# Redesigning a minibinder against threonylcarbamoyl-AMP synthase

Our target is threonylcarbamoyl-AMP synthase from Gammaproteobacteria: MLQLSSTQVTPVIAQGGVIAYPTEAVYGLGCDPDNDQAIEKLLAVKQRPWQKGLILVASSFEQLLPYVDVAQLTQAQLDFAHSKWPGPFTFVMPVKSHVSNKLRGEFDSIAVRVSAHPIVRELCDSLNKPLVSTSANLAGQDPVLTSRQILTDFADKIDALVLGDLGQQAQPSTIIDARSGLVLRNGQ

And here is our starting minibinder, 68 residues long: QRRRYRRIIRRIIEEYAQSGDLDPENYETLFRLAAFQIALEDDEDFDRDEVREIFEEVYEEYRRERRR

This is the structural model for those sequences.
């Protein structure tokens, strides 16, 4: 696999490549959310059923507007999410009807995050769109925490590793349902 | 797997109940949120019918504990 900076990797993503990149706590796998073939490749690498859906990470909420059905959210619910972002918070939000089943799974919602991680932000800014995100692990294994392990575990499975360091989060993001405010996972 | 699902489901029901009584009208909403969270966190095959079975068991267990 290629080893590229966050600014060099954009053509790989644009051509439907699957990449590994550092996130707040673990390495993630990502691809273009508008490219179904890229999403299928990512799911195949993970052996992940499409029914489970995937997360989108972005550098701004504006990048998420094509995917999130904000008409189903009140201003207060949006304000609450914006009070946590950018940050280690993932919100479950209503999904627009046209969004691929491979992203939303068999749900009427999608998990989204506006990340504070510099590498994630630079990737999303360079693409001017969100990235698909899931933990970088082979089926049944723990998420990968080092670039060396990415190069070992995913050697012939993905197209690029984005150079950079993990964030300083000890745990995965907190997950909150935007409509009800219910905390689904407590990360902090 | 079944034990892990039960733990996730139980936590979600308890989190909801912190702010009030467990309302039967919110049953389907809680199930959908639990299924979504299980799908996000679990690497194993996802079976929505199995999740619903387990959800019903945990929900009834929790409700019986609170009838007092």
């Amino acid at each position: 696999m290629l080893q590229l900076s966050s600014t060099q990797v954009t053509p790989v993503i644009a051509q439907g490549g699957v990449i590994a990149y550092p996130t707040e706590a673990v390495y993630g796998l990502g691809c273009d959310p508008d490219n179904d073939q890229a999403i299928e490749k990512l799911l195949a690498v993970k052996q992940r059923p499409w029914q489970k859906g995937l997360i989108l990470v972005a550098s701004s909420f504006e990048q998420l507007l094509p995917y999130v059905d904000v008409a189903q959210l009140t201003q207060a619910q949006l304000d609450f999410a914006h009070s946590k972002w950018p940050g280690p918070f993932t919100f479950v939000m209503p999904v627009k009807s046209h969004v691929s089943n491979k992203l939303r799974g068999e749900f009427d919602s999608i998990a989204v995050r506006v990340s504070a991680h510099p590498i994630v932000r630079e990737l999303c800014d360079s693409l001017n769109k969100p990235l698909v995100s899931t933990s970088a692990n082979l089926a049944g294994q723990d998420p990968v925490l080092t670039s060396r392990q990415i190069l070992t575990d995913f050697a012939d499975k993905i197209d690029a590793l984005v150079l950079g360091d993990l964030g300083q989060q000890a745990q995965p993001s907190t997950i909150i349902d935007a409509r009800s405010g219910l905390v689904l996972r407590n990360g902090q | 797997q079944r034990r892990r699902y039960r733990r996730i489901i139980r936590r979600i029901i308890e989190e909801y109940a912190q702010s009030g009584d467990l309302d039967p009208e919110n049953y389907e909403t809680l199930f959908r949120l639990a299924a979504f969270q299980i799908a996000l966190e679990d690497d194993e095959d996802f079976d929505r019918d199995e999740v619903r079975e387990i959800f019903e068991e945990v929900y009834e267990e929790y409700r019986r504990e609170r009838r007092r």

Let's walk across the site. The binder's first helix lies against target L182, V183 and L184. Its second helix reaches from target D177 and L184 to a nonpolar patch around V92, F107 and A111, and the loop that follows meets target K52.

Every structure and outcome here is computed, and none is measured. Each trial swaps residues in the best design so far, which I'll call the reference.

## Trial 1: F36N

We begin in helix 2, where F36 rests against target V92, F107, S109, I110 and A111. The F36N form is predicted to perform worse than the reference. It finds no reliable placement, probably because a small polar amide suits this greasy patch poorly.

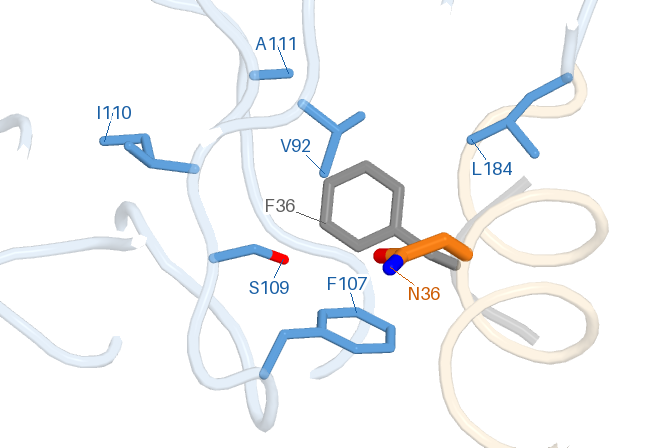
F36N, with the old side chain gray, the new one orange, and target residues including V92, F107 and A111 blue. Only one of the repeated predictions is pictured each time, with dashes for its possible hydrogen bonds; the text counts only contacts that most of the models share.

## Trial 2: I38M

Further along helix 2, I38 only grazes target K52. I38M is predicted to leave binding about unchanged. Methionine grazes K52 too, and although the binder's loop gains contacts with target K46 and R48, position 38 seems peripheral. We keep isoleucine.

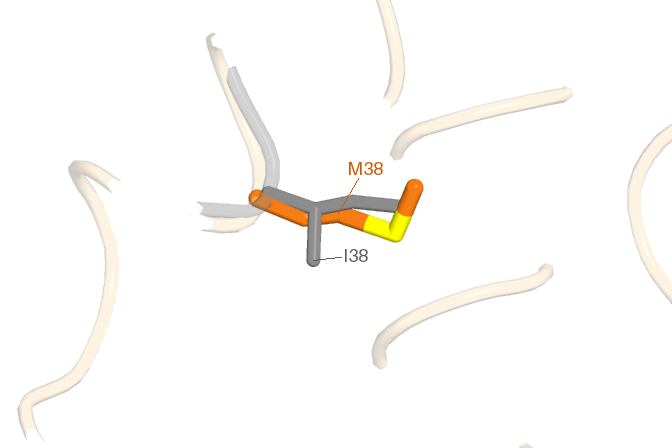
I38M, with no target residue near enough to draw.

## Trial 3: L33I

Now take L33, in helix 2 against target D177 and L184. Predicted binding by the L33I variant trails that of the reference. Its position on the target is uncertain. The two side chains are isomers, so shape may matter here: isoleucine branches closer to the backbone.

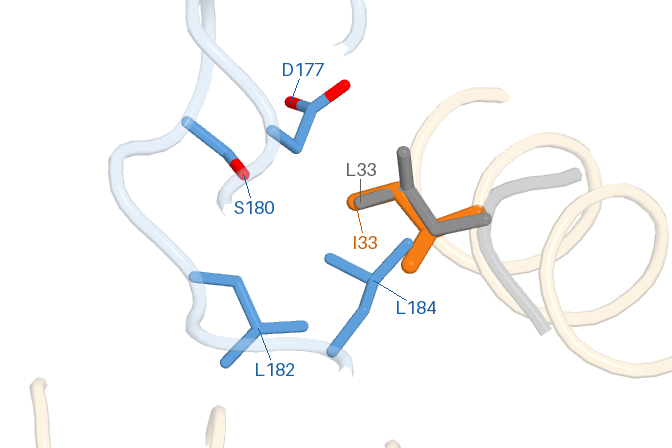
L33I beside target D177, S180, L182 and L184.

## Trial 4: F36I

Back to F36, on the target's V92, F107 and A111 patch. The F36I swap leaves predicted affinity about the same. Isoleucine keeps target V92 and F107, gives up S109, I110 and A111, and reaches L184. Nonpolar bulk apparently suffices without a ring, but with no gain, phenylalanine stays.

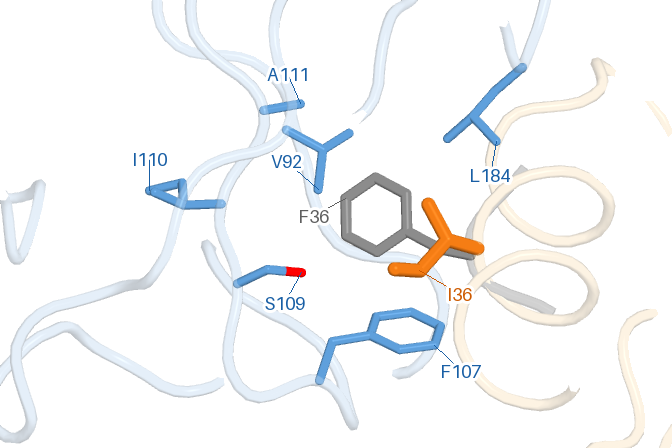
F36I among target V92, F107, A111 and L184.

## Trial 5: E41S and E44I

In the binder's loop, E41 has no steady partner, while E44 makes a backbone hydrogen bond to target K52. If E41S and E44I go ahead, the reference is expected to remain the better binder. The variant has no dependable pose. Losing acids near a basic surface may hurt, but we cannot separate the swaps.

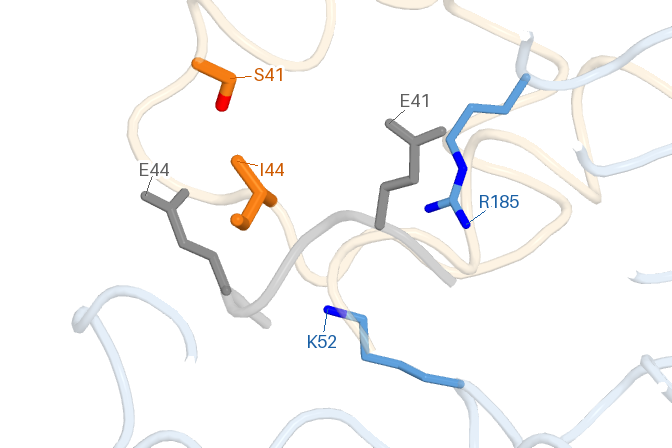
E41S and E44I laid onto the earlier design's pose, near target K52 and R185.

## Trial 6: L33R

L33R puts a charge where leucine meets target D177 and L184. This form performs far worse than the reference in the prediction. You might anticipate a salt bridge to D177, but no convincing pose emerges. The spot probably favors leucine's compact, nonpolar shape.

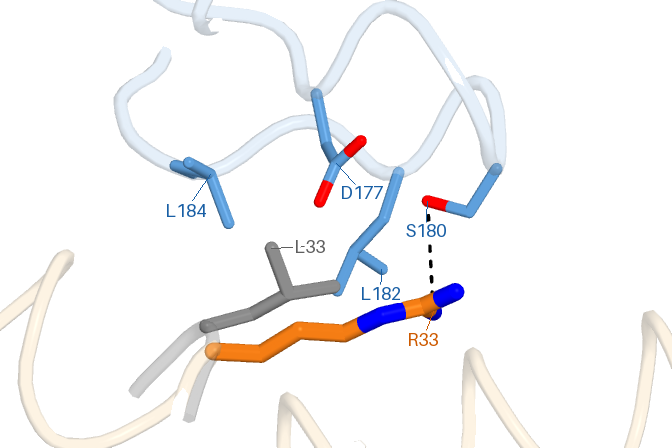
L33R beside target D177, L182 and L184.

## Trial 7: E15Q

Over in helix 1, E15 leans on target L182 and V183. E15Q is predicted to make a better binder. Glutamine touches V183 and hydrogen-bonds to its backbone. The likely advantage is that an amide carries no charge and can donate a hydrogen bond, which a carboxylate cannot. This becomes the reference.

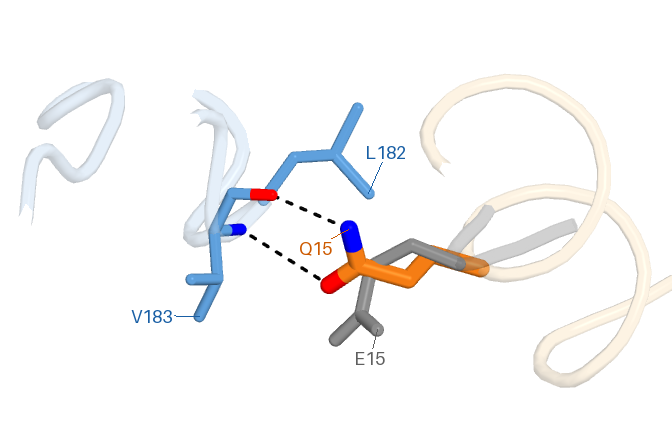
E15Q next to target L182 and V183.

## Trial 8: R32M and L33V

In helix 2, R32 brushes target D108, and L33 sits against target D177. With R32M and L33V, modelled binding falls far behind the reference. Methionine reaches target F107 and valine touches D177, L182 and L184, while binder I12 loses target L184. These contacts don't explain so large a drop, though valine shares isoleucine's early branching.

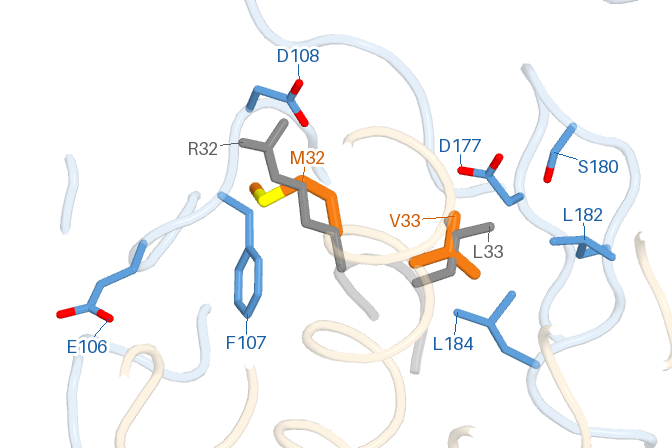
R32M and L33V with target F107, D108, D177 and L184.

## Trial 9: Q15T and D45Q

Binder Q15 bonds to the backbone of target V183, while D45, in the binder's loop, has no lasting contact. Together, Q15T and D45Q severely compromise predicted affinity. The variant cannot be placed reliably. Threonine may be too short to make glutamine's bond, although D45Q could also contribute.

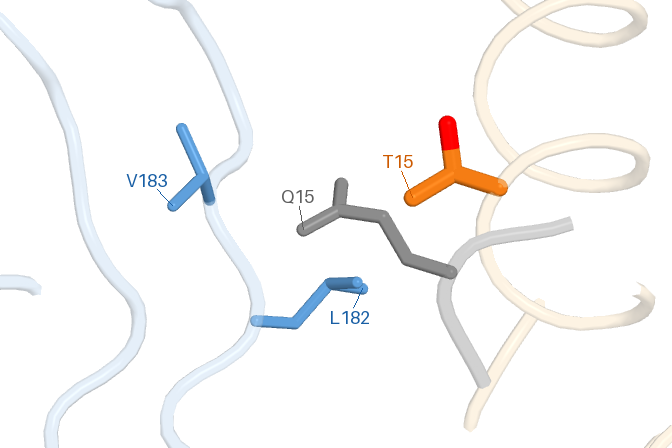
Q15T next to target L182 and V183.

## Trial 10: Q37A

Q37, in helix 2, lies against target L184. If Q37A goes ahead, the reference is predicted to be outperformed. Alanine still touches L184, binder L40 gains target I175, and binder D42 forms a salt bridge with target R48. A smaller side chain plausibly lets the helix settle closer. We carry it forward.

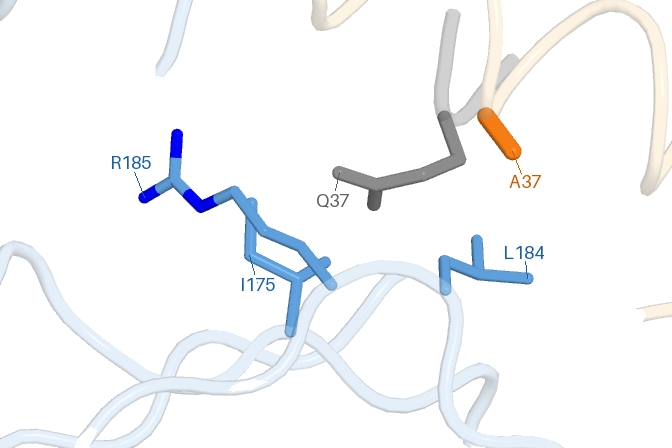
Q37A near target I175, L184 and R185.

## Trial 11: L40F and F46L

L40, in helix 2, touches target I175 and L184; the binder's loop residue F46 touches target Q51, K52 and F107. The form with L40F and F46L is predicted to perform better than the reference. F40 spans target L54, I55 and I175, while L46 keeps only K52. The ring may fill a nonpolar hollow more fully, though neither swap is tested alone. Both stay.

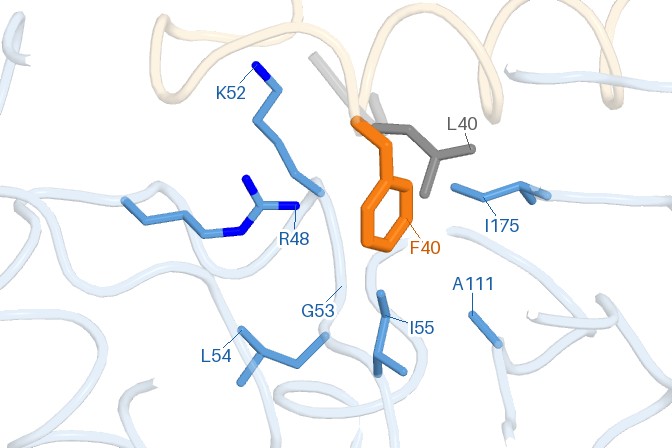
L40F among target L54, I55, A111 and I175.

## Trial 12: A37V

Binder A37 sets just a methyl group against target L184. A37V is predicted to leave us a much poorer binder. Valine keeps that contact, but binder I12, A39 and F40 lose contacts with target L184, R48 and L54, respectively. The extra bulk seems to wedge the surfaces apart.

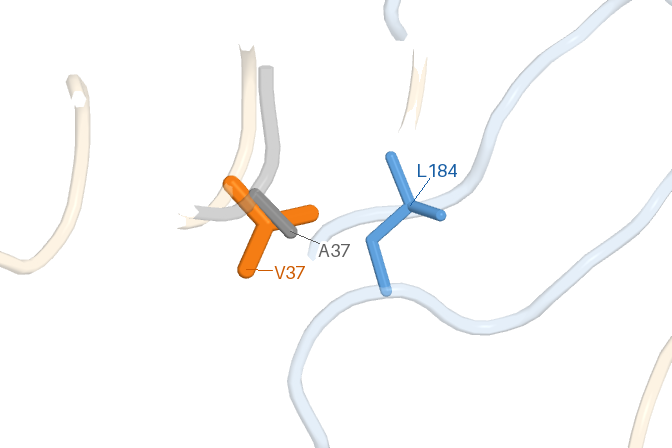
A37V against target L184.

## Trial 13: Q15H

Binder Q15 now touches target L182 and V183, with its hydrogen bond intact. Computed binding by the Q15H variant lags far behind the reference. No trustworthy pose appears. Histidine can donate a hydrogen bond, but perhaps its rigid ring cannot reproduce glutamine's geometry.

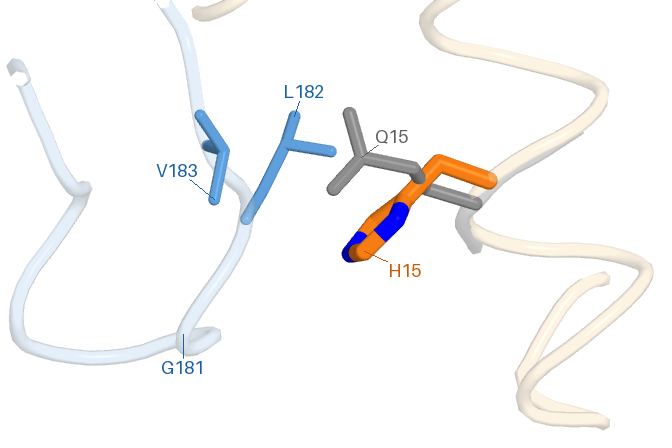
Q15H beside target G181, L182 and V183.

## Trial 14: L33H

What about histidine at binder L33, against target D177 and L184? The L33H swap sharply lowers predicted affinity. The pose is unresolved, and a polar ring is presumably another poor match for a space that leucine fits.

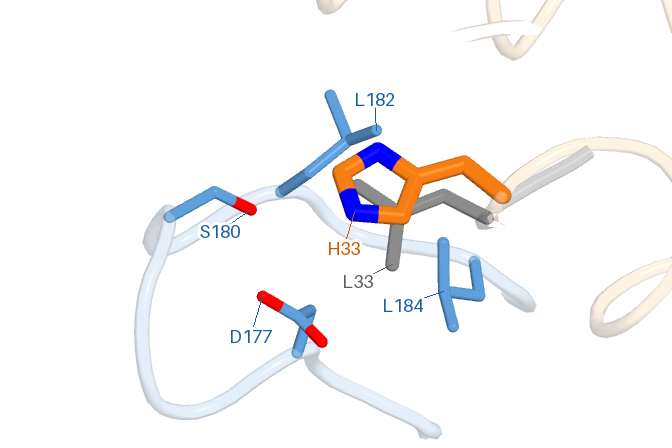
L33H near target D177, S180, L182 and L184.

## Trial 15: A37L and R48Q

Binder A37 touches target L184, and the binder's own R48, in helix 3, forms a salt bridge with target E106. If A37L and R48Q go ahead, the reference is expected to be the better binder by far. Q48 hydrogen-bonds to E106 and L37 still meets L184, but binder A39 loses its bond to target R48, and binder F40 loses target L54. That echo of A37V suggests crowding, though R48Q may share the blame.

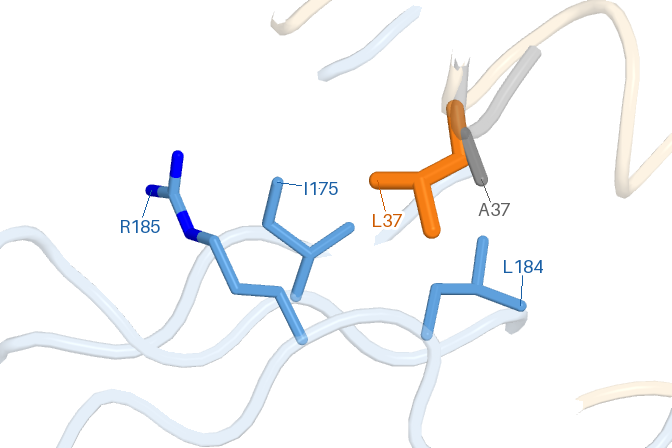
A37L near target I175, L184 and R185.

## Trial 16: F40R and D42S

Binder F40 nestles against target L54, I55 and I175. Binder D42 makes backbone hydrogen bonds to target R48 and K52, plus a salt bridge to K52. The form with F40R and D42S is predicted to perform far worse. It has no settled placement; a charge in a nonpolar hollow, a lost salt bridge, or both could be responsible.

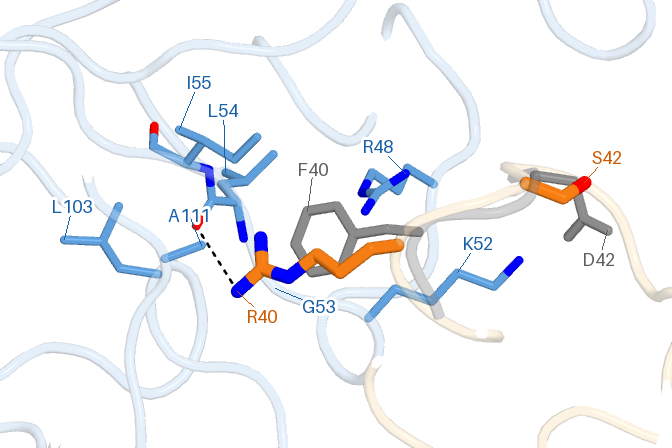
F40R and D42S with target R48, K52, L54 and I55.

## Trial 17: R11M and R48L

In the reference, R11 of helix 1 has no consistent partner, while binder R48 pairs with target E106. R11M with R48L is predicted to give a better binder. Methionine lies against target L184, L48 only skims E106, and binder L46 gains target F107. Added nonpolar contact may outweigh the lost salt bridge, but the credit belongs to the pair. We keep both.

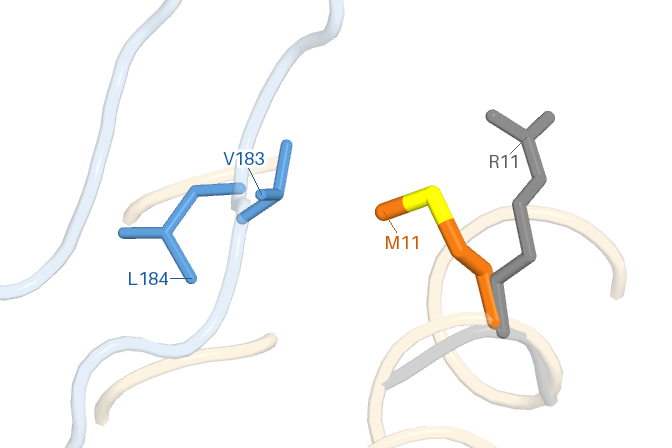
R11M beside target V183 and L184.

## Trial 18: T29E and F36N

In helix 2, T29 makes no regular contact, and F36 covers target V92, F107 and A111. With T29E and F36N, predicted binding falls far short of the reference. E29 grazes target S180, N36 retains only F107, and the binder shifts, with M11 and I12 leaving target L184. This fits the earlier F36N result, though T29E may add to the loss.

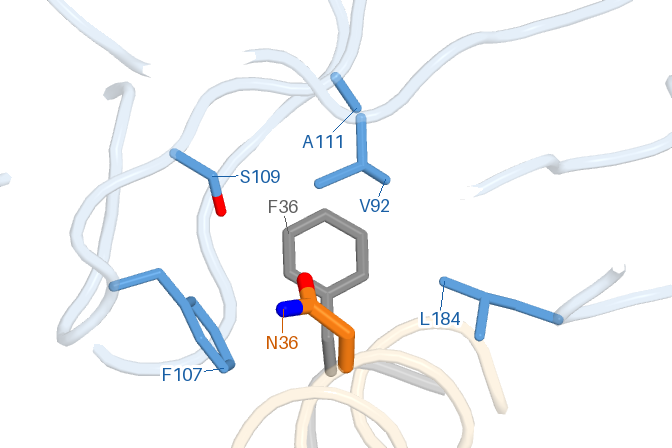
F36N among target V92, F107, A111 and L184.

## What this target wants

The best design carries R11M, E15Q, Q37A, L40F, F46L and R48L. It has a confidently modelled interface and is predicted to bind far better than the start.

Here is its sequence: QRRRYRRIIRMIIEQYAQSGDLDPENYETLFRLAAFAIAFEDDEDLDLDEVREIFEEVYEEYRRERRR

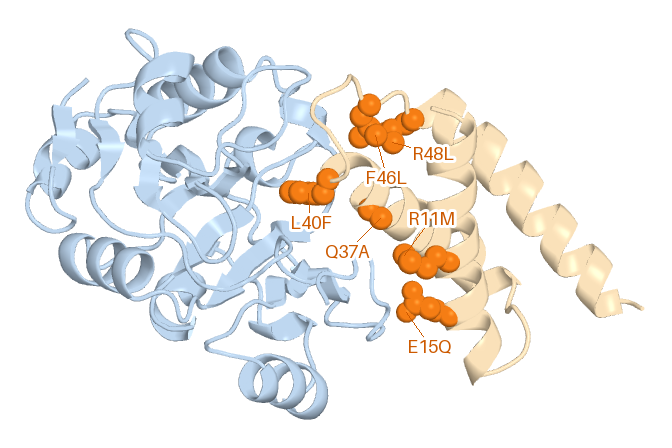
The whole final complex, with the target pale blue, the binder pale orange, and side chains that differ from the start as orange spheres.

So what do the predictions favor? Along the target's L182 to L184 stretch, they favor nonpolar contact from binder M11, I12 and Y16, with glutamine at 15 bonding to the target backbone. In helix 2, they favor leucine at 33, a hydrophobic residue such as phenylalanine or isoleucine at 36, and little alanine at 37. Phenylalanine at 40 reaches target L54, I55 and I175, though it, like M11, arrives as half of a pair. In the binder's loop, acidic D42 and D43 complement target K46, R48 and K52.

The predictions argue against threonine or histidine at 15, a polar residue at 36, charge at 40 and stripping the loop's acids, although the threonine, position 40 and loop evidence comes only from paired swaps. And they warn us against trusting a swap because it looks modest: both isoleucine at 33 and valine at 37 cost predicted binding.